# A nanobody against a probable 4-carboxymuconolactone decarboxylase

The site on this probable 4-carboxymuconolactone decarboxylase posed a problem of mixed chemistry. Its largely helical surface placed a leucine, a tyrosine and several alanines among both acidic and basic side chains. A binder had to cover the nonpolar parts while accommodating charges of either sign close by.

Target sequence: MEHINQFEKGLENRKKVLGASHVEKSWASADEFNRPMQKLVTEYCWGEIWGDDTLPFKTRSMLNLAMLTAMSQHHELAAHVKGALTNGVTKDEIRAVLMQASVYCGVPLALAAFRVASQAISAYEADAAKA

Starting nanobody (VHH) sequence: QVKLEESGGGLVQAGGSLRLSCAASGRTDSIDYLGWFRQTPGKERELVAAIIPTLGSTHYADSVKGRFTISRDNAKSTVYLQMNSLKPEDTAVYYCAAKRFRGDYDYWGPGTQVTVSS

In silico complex, binder last:
């Protein structure tokens, strides 16, 4: 029962941040091998952690940008740059997070993150034109 | 819920100008893009201009580039469409609309009539 509530809450939060079509594709492509990970991501990450109001979604997005930069997780970084924009993180704030990462994680790592972020921002802009 | 309300429509002579306003209220954190559409009788609605609040980026239909400017006032949650060098072909009902990233334009105002006489 509580896990069922966390799944539905997590699915809602994940769709809000990353976009409904993106989340639906992730679940449509899930198979026997990776479905337990999809369930964990949905219930625990998006339901329990993101659902904790101690930090607003905007703050959680900026934390994720820094951590994903540090881990060179570029696929997830691209998704979370777009999610950050939906959560009200501005372009200037994204830049500030990545600049801070350059100091604490290293310049080459941050340069790669800037490239990923630039491409994600462009994709987000292109979506505005789709009627 | 998000509520959108347009104002500023009216009758204007060709070559003239109008400024449309769209006031957004309610759950504005549910909106990623704000835009202006227009519709003439017998045609599908057309995206005229869009703005991305978090980026300040804008998009324009080819038919209005250089003549129309979309902008917003962050403090008042208001989006504007400045329409210059108006042509009779710009006659339409203009709608303010909003959407989320990877969603559809699902939030609409009631619309405001713009009529350009030659």
């Amino acid at each position: 029962m509580e896990h069922i509530n966390q799944f539905e809450k997590g699915l809602e939060n994940r769709k809000k941040v990353l976009g409904a079509s993106h989340v639906e594709k992730s679940w449509a492509s899930a198979d026997e091998f990776n479905r337990p990970m999809q369930k964990l991501v949905t219930e625990y990450c998006w339901g329990e952690i993101w659902g904790d109001d101690t930090l607003p979604f905007k703050t959680r997005s900026m934390l994720n940008l820094a951590m994903l930069t540090a881990m060179s997780q570029h696929h997830e970084l691209a998704a979370h740059v777009k999610g950050a924009l939906t959560n009200g993180v501005t372009k200037d704030e994204i830049r500030a997070v990545l600049m801070q990462a350059s100091v604490y994680c290293g310049v080459p790592l941050a340069l790669a993150a800037f490239r990923v972020a630039s491409q994600a921002i462009s994709a987000y802009e292109a979506d505005a034109a789709k009627a | 819920q998000v509520k959108l309300e347009e104002s500023g429509g009216g009758l204007v002579q060709a070559g003239g100008s109008l400024r449309l306003s769209c006031a957004a209220s309610g759950r504005t954190d549910s909106i990623d893009y704000l835009g202006w559409f227009r519709q003439t009788p017998g045609k599908e609605r057309e995206l005229v201009a869009a703005i991305i609040p978090t980026l300040g980026s804008t998009h324009y239909a080819d038919s209005v580039k250089g003549r129309f400017t979309i902008s917003r006032d962050n403090a008042k949650s208001t989006v504007y469409l400045q329409m210059n060098s108006l042509k009779p072909e710009d006659t339409a009902v203009y709608y303010c609309a909003a959407k989320r990233f990877r969603g559809d334009y699902d939030y609409w105002g009631p619309g405001t009539q713009v009529t350009v006489s030659s």

Residues are numbered sequentially along each chain, not by an antibody scheme. All structures and outcomes here came from computed predictions, not from measurements of structure or affinity. In each step, a script made mutations in the baseline, the best design up to that point.

## CDR1 and CDR2 along the target's C-terminal helix

The first step was Y33R in CDR1. Y33 lay against target Y124, D127 and A128, with hydrogen bonds to D127 and the Y124 backbone. In the mutant, predicted binding was greatly diminished, and the starting design remained the baseline. No reliable complex emerged. Arginine could in principle pair with target D127, but it probably could not replace the broad, rigid ring.

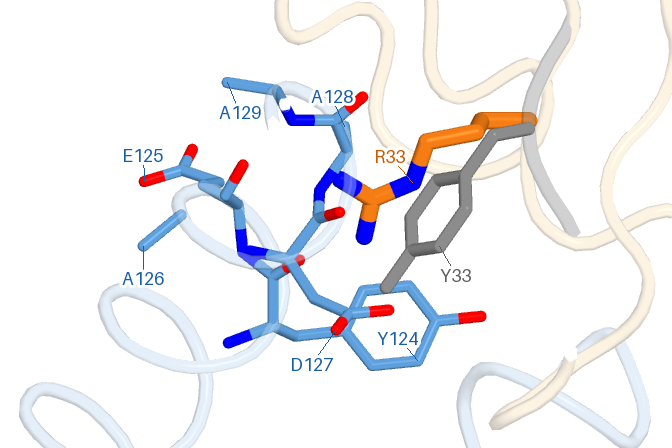
Y33R laid onto the earlier pose near target Y124, D127 and A128, with the old side chain gray, the new one orange and target residues blue. These views use one predicted model apiece and draw its polar contacts as dashes; the text goes by what most predictions agree on, which may be fewer bonds.

L55D changed a CDR2 leucine that nestled among target L85, K91, I121 and E125. The predicted outcome was a large loss of binding, and the mutation was dropped. The variant could not be placed with confidence. A carboxylate here would likely lose its water to nonpolar neighbors while also facing the negative charge of target E125.

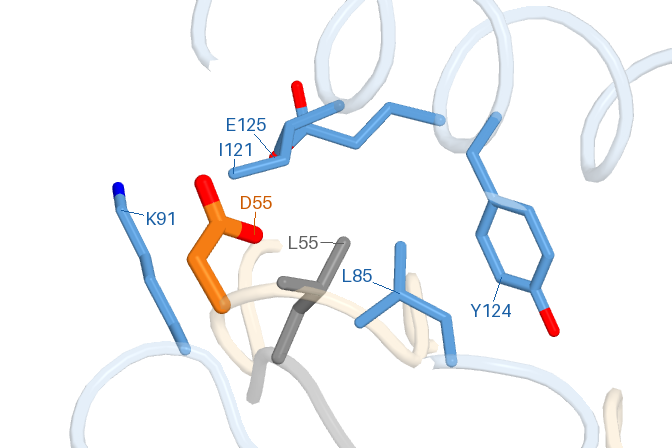
L55D laid onto the earlier pose, among target L85, K91, I121 and E125.

## CDR3 and its neighboring loops around target K82 and T86

S57G/R102S involved two loops. S57 hydrogen-bonded to target E125. R102 hydrogen-bonded to target H22 and the L18 backbone, sat near the positive K82, and used its own backbone to bond to D127. For this variant, computed binding probably deteriorated sharply, so the baseline stood. There was no dependable structure to inspect. Losing the serine's hydrogen bond may have mattered, but the two effects could not be separated.

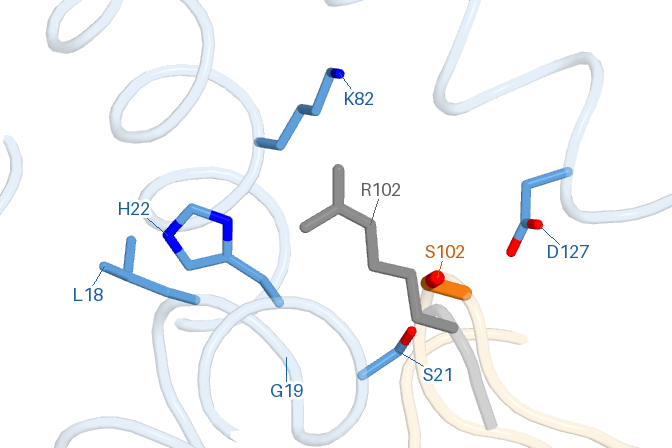
R102S near target L18, H22, K82 and D127.

F101Q/R102K altered that same arginine along with F101, whose ring touched target K82, T86, Y124 and D127. Frankly, the mutant looked like a long step backward in the prediction, and it was set aside. Its position on the target was uncertain. Glutamine gave up the aromatic surface, while lysine kept the charge but offered fewer hydrogen bonds than arginine, and either could have contributed.

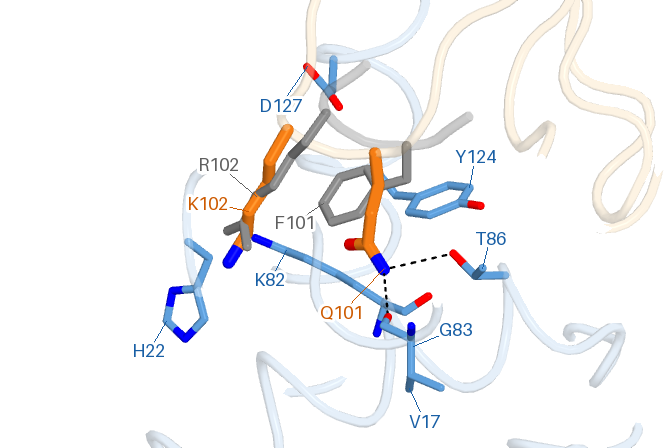
F101Q/R102K with target H22, K82, T86, Y124 and D127.

Next came T54H/R100Y. T54 rested on target L85 and G88 and shared a backbone hydrogen bond with K91, while R100 bonded to the backbone of target K16. With both mutations made, predicted binding stayed about where it was, and the baseline was retained. H54 bonded to the target L85 backbone and touched G88 and Y124, whereas Y100 only grazed target D127. Nearby, binder D32 gained a hydrogen bond to target T86, and binder L55 traded target I121 and E125 for Y124. Gains and losses may have canceled.

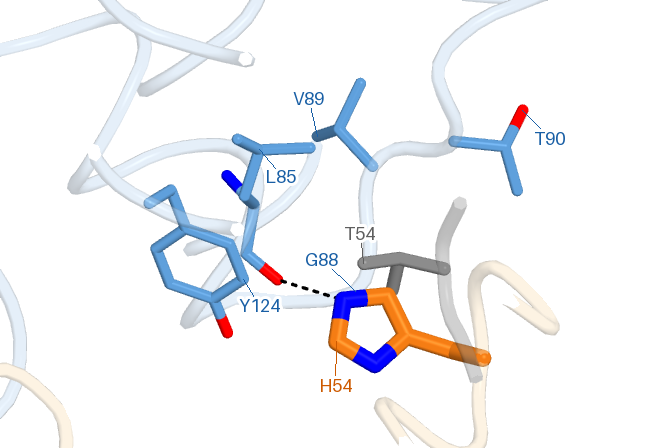
T54H beside target L85, G88 and Y124.

R102G removed the side chain that reached target L18 and H22 and lay close to K82. Binding was expected to be stronger than the baseline's, and this variant became the new baseline. G102 kept only the backbone hydrogen bond to target D127. Relief of repulsion from K82, or glycine's backbone freedom, plausibly outweighed the lost contacts. R102S had also removed the charge, so either serine fitted less well or the accompanying S57G had masked a benefit.

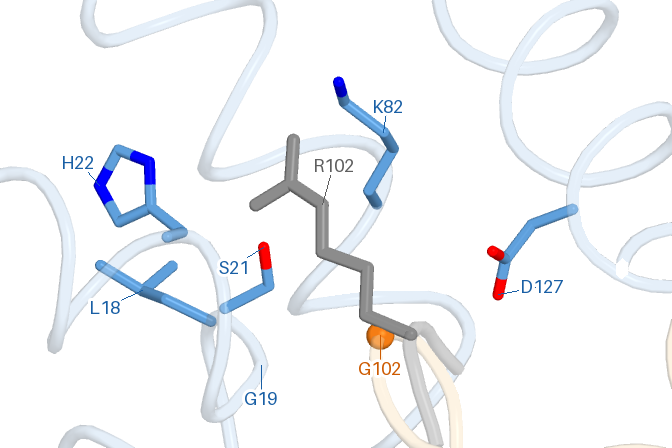
R102G with target L18, H22, K82 and D127.

D32N neutralized a CDR1 aspartate that leaned on target T86. In the mutant, modelled binding was essentially preserved, and the baseline did not change. N32 touched the same threonine, suggesting that this contact needed no charge. Binder L55 lost contact with target K91, and binder F101 with target T86 and D127, at no evident cost.

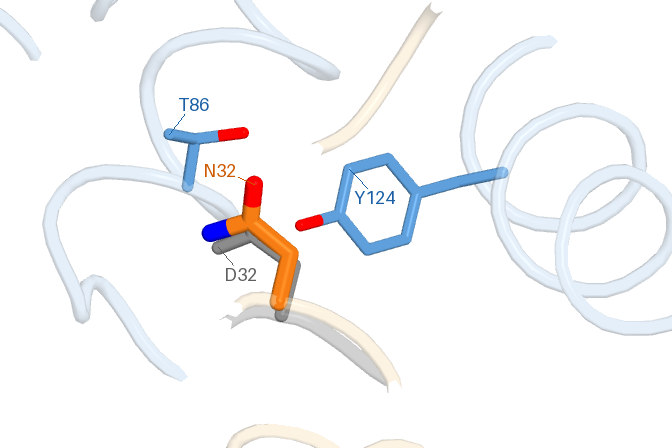
D32N next to target T86 and Y124.

D32N/F101Y/G103E/D104P combined that mutation with changes in CDR3. In the baseline, D32 touched target T86, and F101 touched target L18, G19, K82, T86, Y124 and D127. G103 had no consistent partner, and D104 just brushed target A131. The predicted outcome was a gain in binding, and all four mutations were carried forward.

N32 now bonded to the target T86 backbone, and Y101 lay against target K82, Y124 and D127. E103 and P104 made only glancing contacts. Binder T54 gained a backbone bond with target K91, although binder Y33 and K99 lost hydrogen bonds to target D127 and K130, respectively. Proline may have steadied the loop, but no single mutation could be credited.

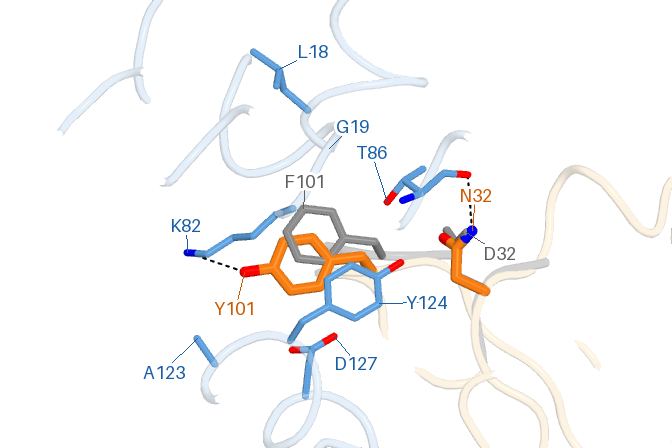
F101Y and D32N with target K82, T86, Y124 and D127.

## The loops surrounding target Y124 and D127

T54N/Y101I/G102H/Y105I spanned CDR2 and CDR3. T54 contacted target L85, G88, V89 and K91, and Y101 covered target K82, Y124 and D127. G102 bonded to target D127, and Y105 to the target A128 backbone. By the prediction, binding probably deteriorated severely, and the variant was discarded. No trustworthy arrangement was found. Removing two aromatic rings and crowding the glycine position were both plausible causes.

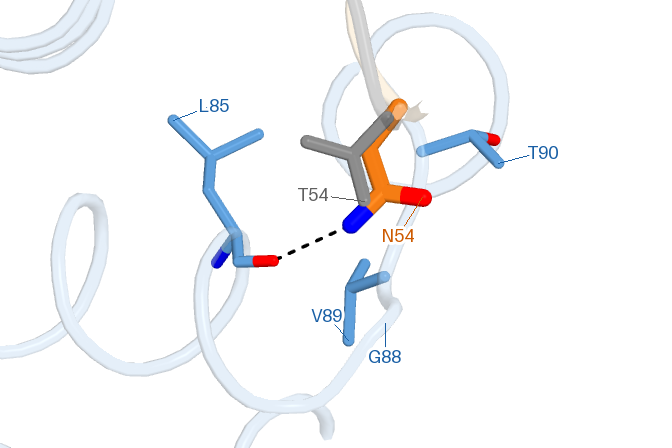
T54N beside target L85, G88, V89 and T90.

N32S/I52T/Y101H/G102A changed the same tyrosine and glycine beside target D127. It also replaced N32, on target T86, and I52, on target Y124, E125 and A128. This mutant honestly looked like a major setback for predicted binding, and it was not kept. Its binding geometry remained unresolved. Smaller, more polar residues at 52 and 101 may have left target Y124 poorly covered, or alanine may have constrained the loop.

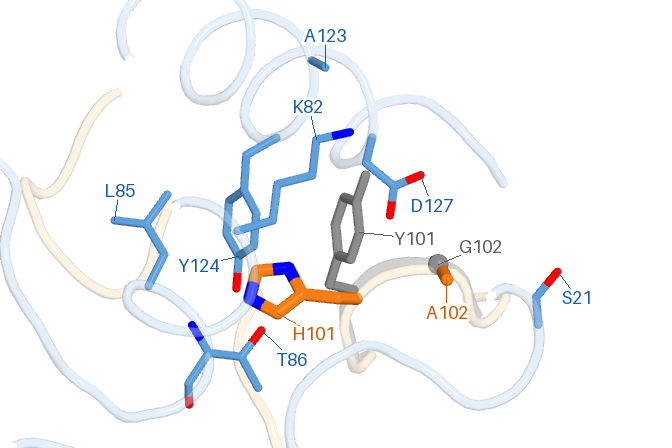
Y101H and G102A laid onto the earlier pose, near target K82, Y124 and D127.

Y33D/Y101A replaced two tyrosines that both pressed on target Y124 and D127. When these mutations were made, computed binding went far down, leaving the baseline in place. D33 still touched target A128 but brought its negative charge near D127, and A101 reached only target Y124. New contacts elsewhere, including a salt bridge from binder D29 to target K16, apparently could not offset the repulsion and lost ring surface.

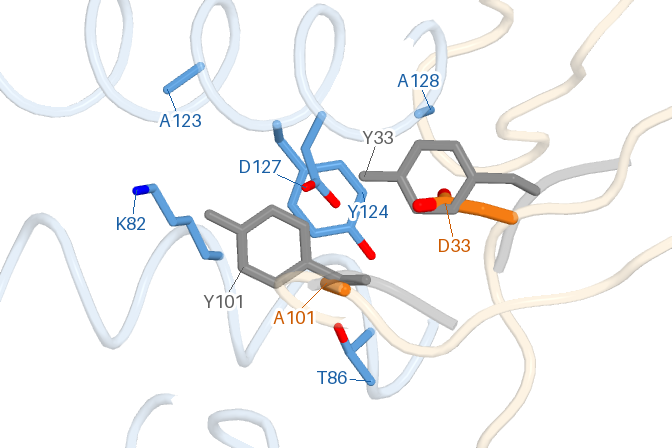
Y33D/Y101A with target K82, Y124, D127 and A128.

Y33E/A50L/S57G/Y101E changed those tyrosines again, along with A50, which skimmed target A128, and S57, the partner of target E125. We would have expected binding far weaker than the baseline's from this prediction, and the variant was dropped. No convincing complex was obtained. Two new acids near target D127 were a likely liability, although the bulkier leucine and missing serine hydroxyl could also have mattered.

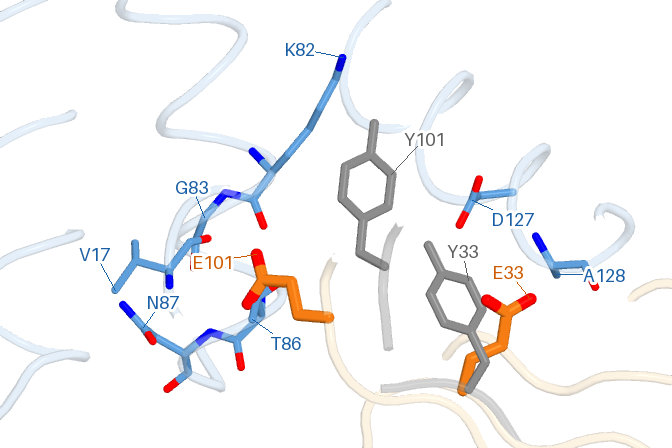
Y33E and Y101E laid onto the earlier pose, near target K82, T86, D127 and A128.

## CDR2 beside target E125

S57E exchanged the serine hydrogen-bonded to target E125 for a glutamate. In the mutant, predicted binding was diminished, so serine stayed. E57 still touched target E125, but the hydrogen bond was gone. Replacing a donor with a like charge probably explained the decline.

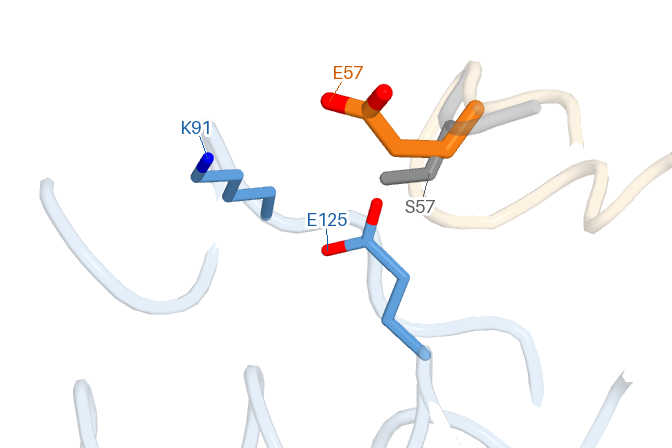
S57E with target K91 and E125.

I52V shortened the side chain lying on target Y124, E125 and A128. The computed outcome was no real change in binding, and the baseline was kept. V52 touched only target Y124, while binder A50 took up contact with A128. Binder E103 gained hydrogen bonds to target S21, but binder N32 left target T86 and binder T54 left target G88. The interface seemed able to absorb the smaller residue by shifting its contacts.

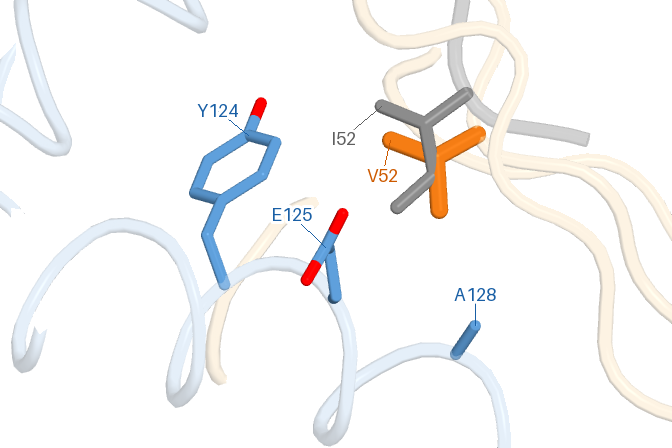
I52V against target Y124, E125 and A128.

I52V/P53V paired that shortening with replacement of the adjacent proline, which had no stable target contact. For this variant, modelled binding probably improved, and it became the baseline. V52 again touched target Y124 and A50 met target A128, while V53 found no steady partner. Binder T54 exchanged its backbone bond with target K91 for a bond to the L85 backbone, and binder N32 lost its bond to target T86. Since I52V alone had been neutral, P53V appeared to make the difference, at least alongside V52. The contacts did not clearly explain why, though removing proline may have let CDR2 settle differently.

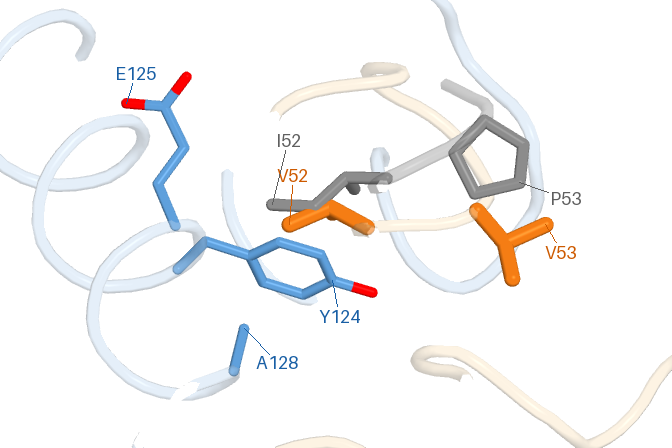
I52V/P53V near target Y124, E125 and A128.

## The interface as a whole

The best design carried D32N/I52V/P53V/F101Y/R102G/G103E/D104P. Its complex was confidently modelled, and it was predicted to bind far better than the starting nanobody.

Final sequence: QVKLEESGGGLVQAGGSLRLSCAASGRTDSINYLGWFRQTPGKERELVAAIVVTLGSTHYADSVKGRFTISRDNAKSTVYLQMNSLKPEDTAVYYCAAKRYGEPYDYWGPGTQVTVSS

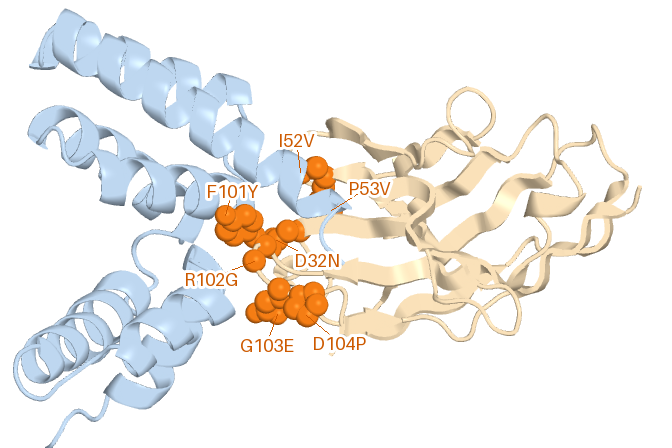
The whole final complex, with the target pale blue, the binder pale orange and side chains that differ from the start as orange spheres.

The predictions favored aromatic rings at binder positions 33 and 101, covering target Y124 and D127, with Y101 also hydrogen-bonding to target K82 in the final model. The evidence was more direct for Y33, since position 101 never changed alone. Binder K99 supplied a salt bridge to target D127, and binder Y105 bonded to the target A128 backbone. At position 102, the preferred residue was glycine, whose backbone was enough to reach target D127.

In CDR2, the predictions favored a nonpolar L55 against target L85, a small hydrogen-bond donor at 57 facing target E125, and a branched aliphatic residue at 52, best as valine paired with V53. They disfavored acids at 55 or 57, arginine at 33, and the combinations that replaced the large ring at 101 with a smaller or charged side chain.